# Nanobody mutations at the interface with an OmpA-like domain

The target was an OmpA-like domain-containing protein from Burkholderiales.

Target sequence: MIVVEGHADRLGSTAYNQTLSLQRADAVKAYLVTSGGFDPAKVTTAGKGETAPTTKPEDCQASLHQAALRLCLQPDRRVDVEVNGTR

Starting nanobody, numbered sequentially along the chain: QVQLQESGGGSVQAGGSLRLSCVASGSFSSINSIDWYRQAPGKQRELVAGITSGGRTNYGDFVKGRFTISRDNAKNTVYLQMDSLKPEDTAVYYCAAYLRRSGYSLTVYWGHGTQVTVSS

All structures and binding effects were computed, and confirming them would take experiments.

## Y98A and G103A

Together, the binder CDR3 mutations Y98A and G103A were predicted to impair binding severely. Y98 had rested against Y31 on a target helix, a contact that alanine did not keep, and binder Q3 also lost its packing against target Q74. Position 103 made no lasting contact in either form. Removing the ring was a plausible cause, although replacing a flexible glycine could also have strained the loop.

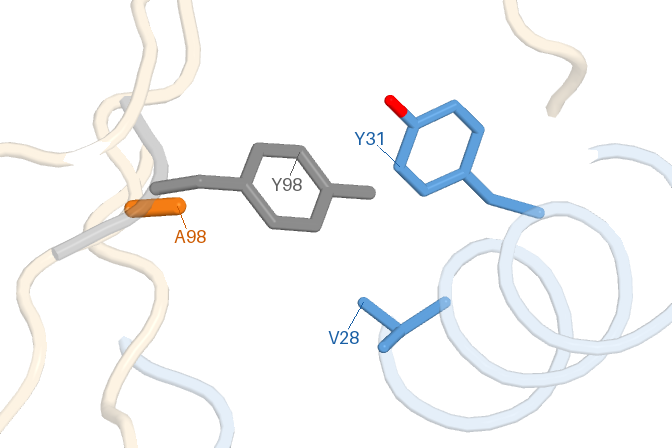
Y98A is shown with target V28 and Y31, with the old side chain gray, the new one orange and target residues blue. Here and below, any dashes link polar atoms that lie close in one sampled model; a bond that most other predictions lack is treated as absent in the text.

## Y98E and L106V

A large loss of binding was predicted for Y98E with L106V, both in CDR3. In the parent sequence, Y98 met target Y31, while L106 lay against target V81 and hydrogen-bonded to it through the backbone. The variant could not be placed reliably on the target, perhaps because both mutations removed nonpolar surface.

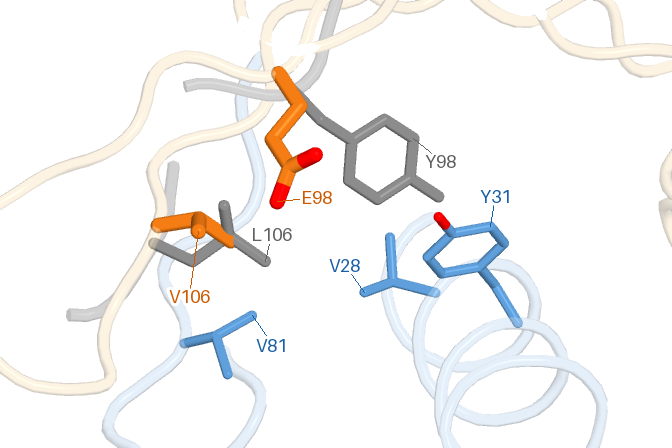
Y98E and L106V are overlaid on the parent pose beside target V28, Y31 and V81.

## S105A

S105A in CDR3 was predicted to impair binding. Serine and alanine both only grazed target V81 and E82, so the contacts did not explain the cost of losing the hydroxyl.

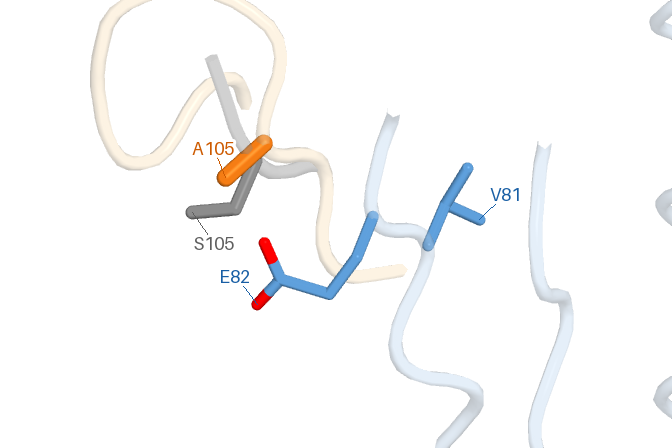
S105A is shown beside target V81 and E82.

## Y104N

Y104N in CDR3 was predicted to improve binding, and this variant became the parent sequence. Asparagine kept the main-chain hydrogen bond that tyrosine had made with target V83, leaving no evident contact to account for the gain.

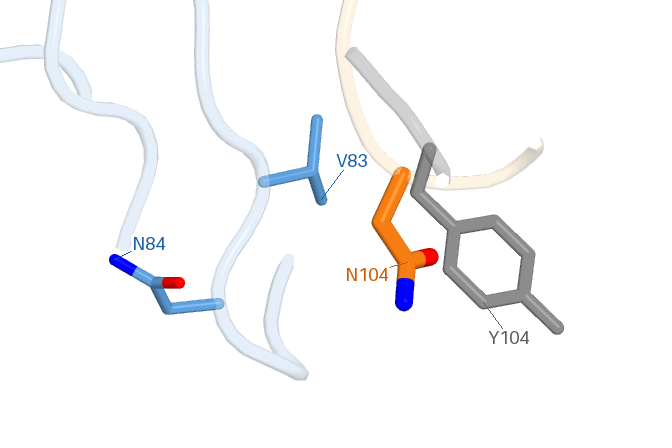
Y104N is shown beside target V83 and N84.

## R101K and T107Y

Combining R101K and T107Y in CDR3 was predicted to impair binding greatly. R101 had formed a salt bridge with target E82, and T107 had packed against target R78 and hydrogen-bonded to D80. No dependable complex emerged. A bulky tyrosine may have fitted this polar site poorly, or lysine may have been an inadequate partner for E82.

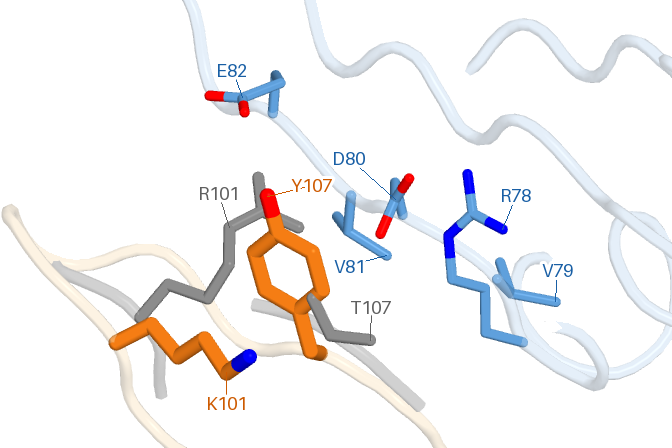
T107Y and R101K are overlaid on the parent pose along target residues R78 to E82.

## S33E and S105R

S33E in CDR1 with S105R in CDR3 was predicted to improve binding, and both were carried forward. Each serine had been marginal to the interface. E33 now packed against target Y31 and hydrogen-bonded to it, while R105 formed a salt bridge with target E82. The longer side chains apparently reached complementary partners, although their separate contributions were unresolved.

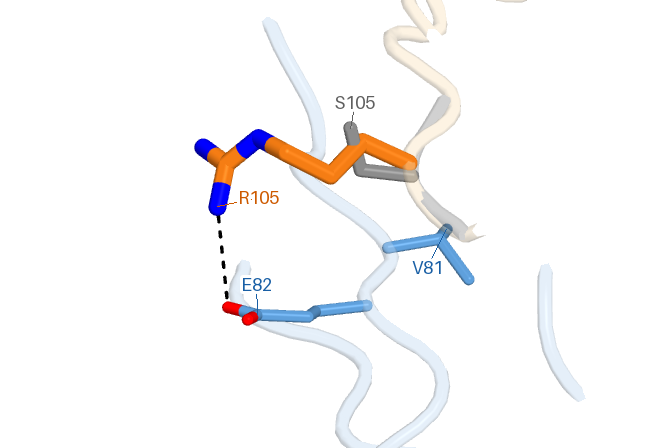
S105R is shown with target V81 and E82.

## E33R and L106F

Predicted binding was essentially unchanged by E33R with L106F, so the parent sequence was retained. R33 still lay against target Y31 but lost the hydrogen bond. F106 preserved both the backbone bond and the packing with target V81, suggesting room for a larger hydrophobic side chain.

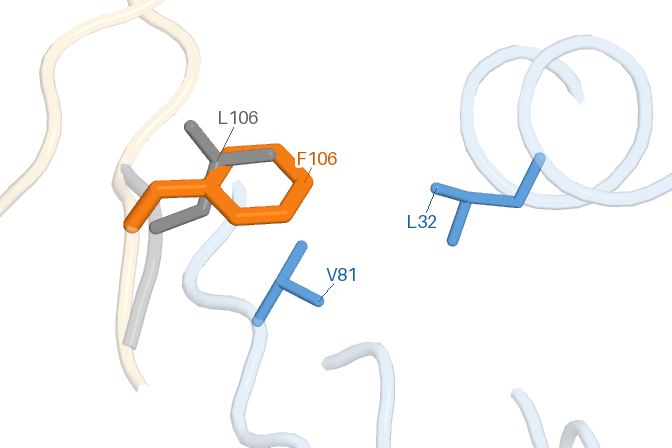
L106F is shown with target L32 and V81.

## L106V and T107Q

The variant carrying L106V and T107Q was predicted to impair binding. The hydrogen bonds to target V81 and D80 survived, but V106 no longer packed against V81, nor Q107 against target R78. Binder E33 also lost its packing with target Y31. New contacts from binder L47 to Y31 and binder N104 to target V83 apparently did not compensate.

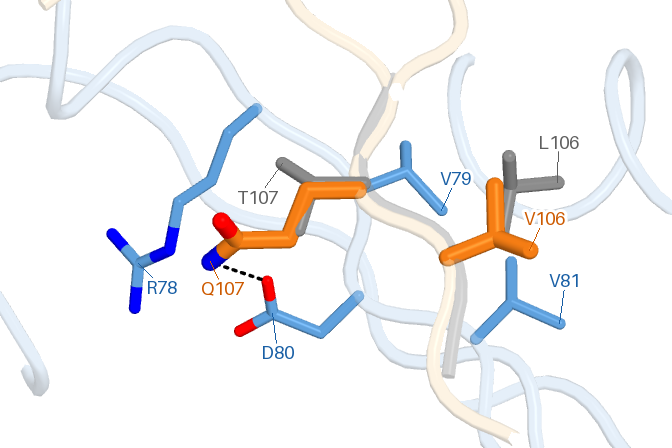
L106V and T107Q are shown along target residues R78 to V81.

## Y98E and Y109R

Y98E paired with Y109R was predicted to impair binding sharply. These CDR3 tyrosines had covered separate parts of the target, Y98 at Y31 and Y109 at P75 and R78. The variant's binding mode was uncertain. Exchanging both rings for charges probably sacrificed packing, and R109 may have been repelled by R78.

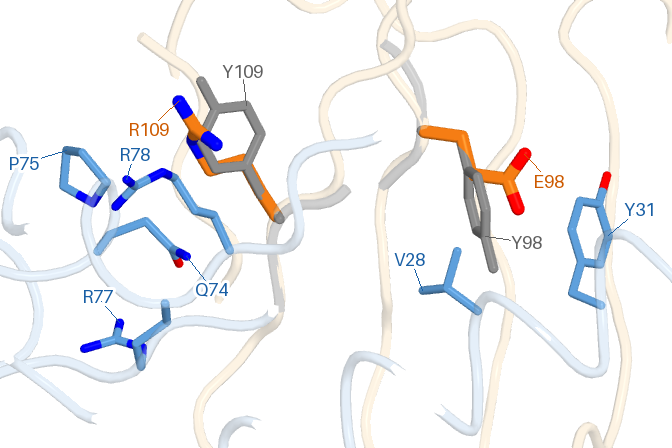
Y109R and Y98E are overlaid on the parent pose near target Y31, P75 and R78.

## D35N and Y98L

D35N in CDR1 with Y98L in CDR3 was predicted to improve binding, and the pair entered the parent sequence. Position 35 remained at the fringe of target Y31, while leucine maintained the packing that tyrosine had provided there. Binder L47, N104 and W110 gained packing against target Y31, V83 and V79, respectively. A compact hydrophobe may have let the surfaces settle closer, though removing the charge at position 35 could also have helped.

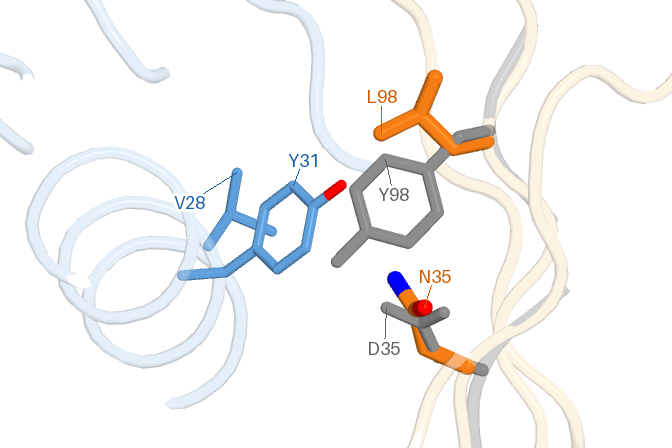
Y98L and D35N are shown with target V28 and Y31.

## R105I and L106S

R105I with L106S was predicted to impair binding heavily. R105, by now modelled as simply packing against target E82, and L106, against target V81, had both lined the target strand. No reliable arrangement was found for the variant. Serine probably offered V81 too little nonpolar surface, and isoleucine could not complement the charge of E82.

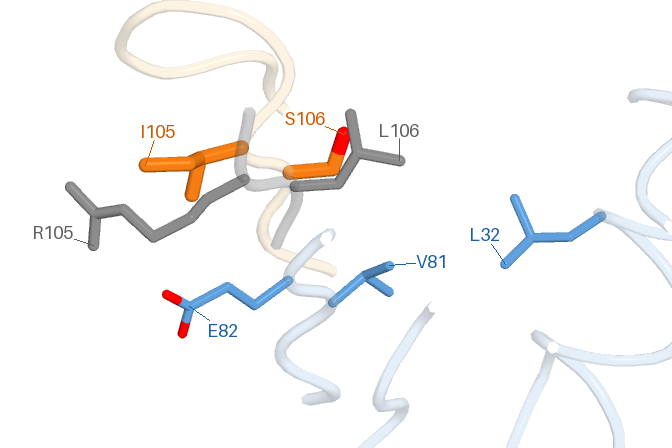
L106S and R105I are overlaid on the parent pose beside target L32, V81 and E82.

## R105S and T107P

Severely impaired binding was predicted for R105S with T107P. The parent residues had contacted target E82 from position 105, and R78 and D80 from position 107, but the variant's contacts could not be established. Proline lacks threonine's hydroxyl and restricts the backbone, so it may have distorted the CDR3 segment paired with the target strand.

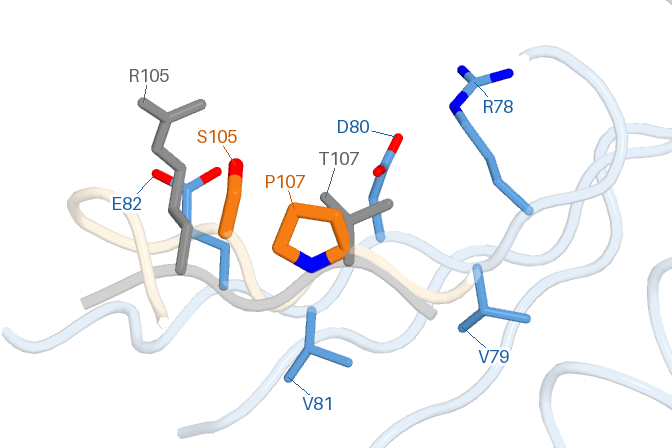
T107P and R105S are overlaid on the parent pose along target residues R78 to E82.

## E33N and N104Y

E33N with the reversion N104Y was predicted to impair binding. The two positions kept their hydrogen bonds, to target Y31 and V83 respectively, but lost their packing there. Binder N35 gained contact with Y31, and binder H112 a hydrogen bond to target R70. The net loss agreed with the earlier preference for asparagine over tyrosine at position 104.

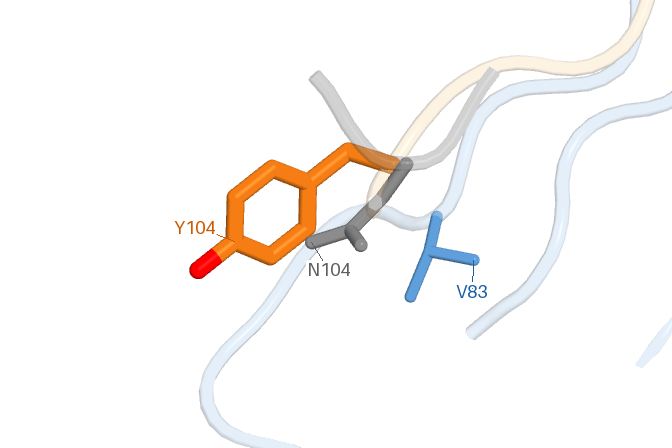
N104Y is shown with target V83.

## N58P and L106P

Introducing N58P in CDR2 and L106P in CDR3 was predicted to impair binding greatly. N58 had only brushed target S35, whereas L106 had paired with the backbone of target V81. The variant had no well-defined position on the target. Because proline has no amide hydrogen to donate, broken strand pairing at position 106 was the likelier cause.

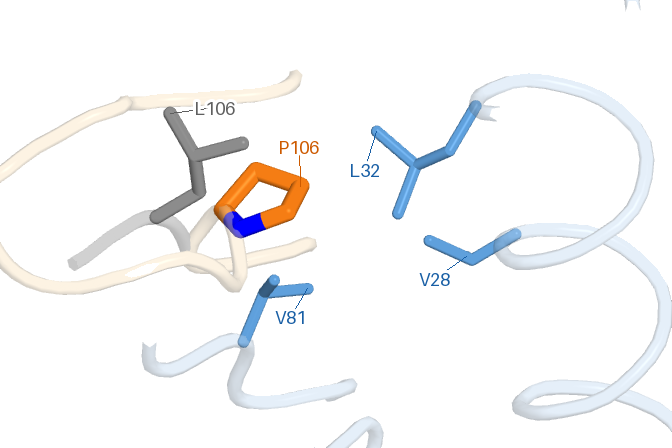
L106P is overlaid on the parent pose near target V28, L32 and V81.

## N104S and Y109R

N104S combined with Y109R was predicted to impair binding strongly. S104 kept the contacts with target V83 and added a hydrogen bond to its backbone. R109 still touched target P75 but lost R78, and packing also disappeared between binder Q3 and target Q74, and binder W110 and target A27. These losses pointed toward Y109R, although it was never tested alone.

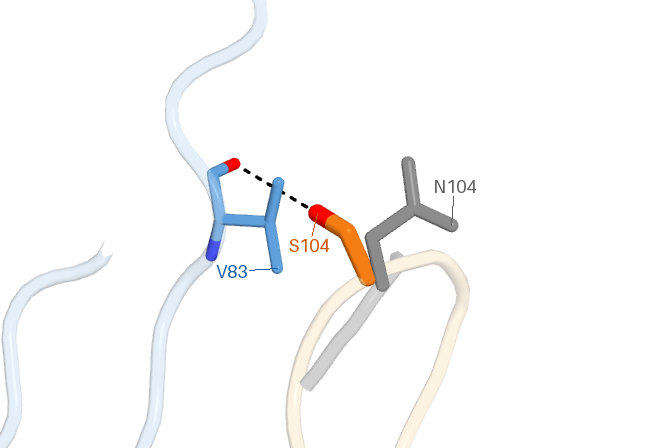
N104S is shown with target V83.

## N58S

N58S left predicted binding about the same and was not retained. The glancing contact with target S35 disappeared, suggesting that it had contributed little.

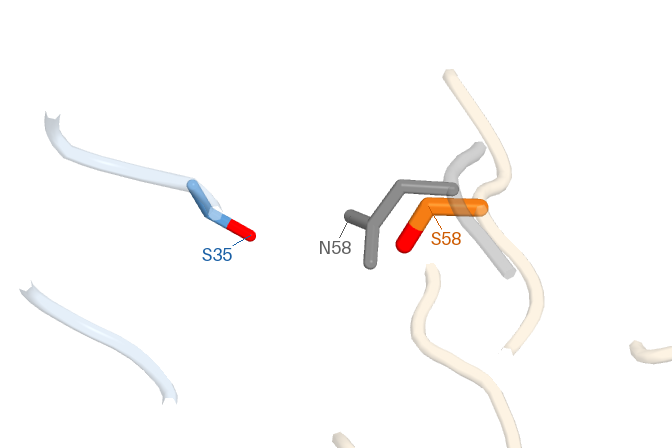
N58S is shown with target S35.

## N58T and L106Y

No appreciable change in binding was predicted for N58T with L106Y, and neither was kept. T58 made no persistent contact. Y106 retained the backbone bond to target V81 but packed against V83 instead. That contact may have offset the packing lost by binder L98, N104 and W110 against target Y31, V83 and A27, respectively.

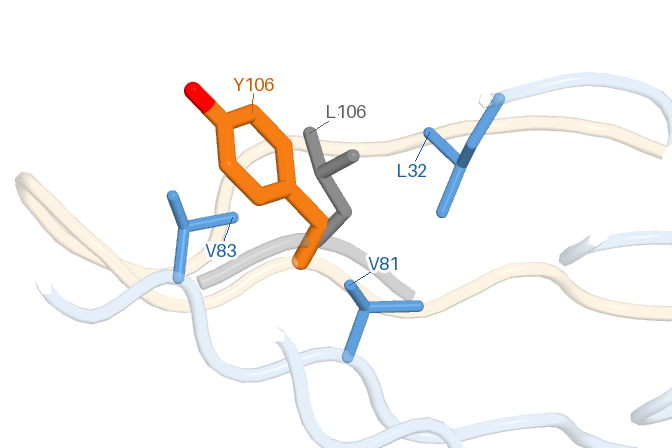
L106Y is shown with target L32, V81 and V83.

## N58T and L98K

N58T with L98K was predicted to impair binding markedly. T58 again stayed clear of the target, K98 scarcely reached target Y31, and binder L47 lost its contact with that ring. Since N58T had been tolerated in the preceding variant, the large loss probably came from putting a charge in this hydrophobic patch.

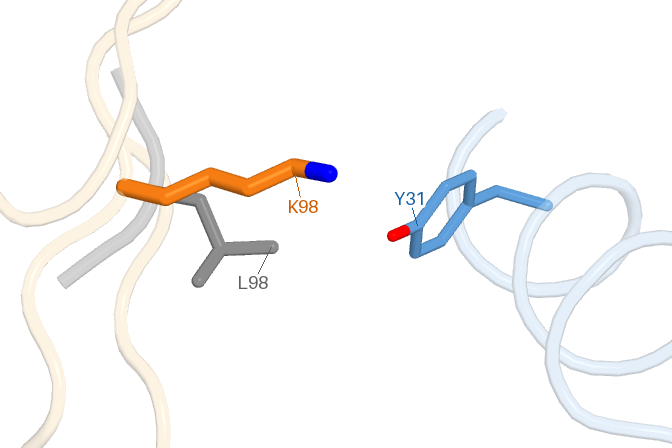
L98K is shown with target Y31.

## The resulting design and the target's preferences

The best design carried S33E, D35N, Y98L, Y104N and S105R. It was predicted to bind far better than the starting nanobody, through a confidently modelled interface.

Final sequence: QVQLQESGGGSVQAGGSLRLSCVASGSFSSINEINWYRQAPGKQRELVAGITSGGRTNYGDFVKGRFTISRDNAKNTVYLQMDSLKPEDTAVYYCAALLRRSGNRLTVYWGHGTQVTVSS

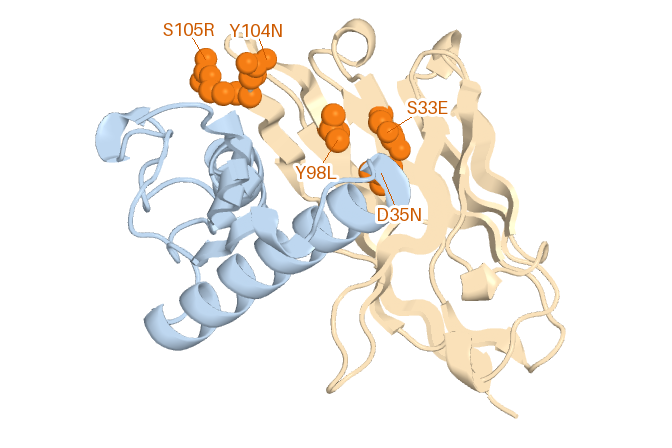
The final complex is shown with the target pale blue, the binder pale orange and side chains that differ from the start as orange spheres.

The predictions favored a CDR3 that ran along the target strand, with the backbones of binder residues 104, 106 and 108 bonded to target V83, V81 and V79. Framework W110 extended this pairing to target R77 and packed against R24, A27, R78 and V79, although neither it nor V108 was mutated. Along this binder segment, the preferred side chains were asparagine over tyrosine at 104, arginine at 105 facing target E82, leucine or an aromatic residue at 106, threonine at 107 and tyrosine at 109.

Around target Y31, the predictions favored a hydrophobic residue such as leucine at binder position 98, supported by L47 and a hydrogen-bonding glutamate at 33, with asparagine at 35. Position 58 accepted small polar residues. They disfavored alanine or a charge at 98, valine or serine at 106, proline within the paired strand, larger side chains at 107 and arginine at 109. Most of these preferences came from double mutants and so remained inferences about the individual positions.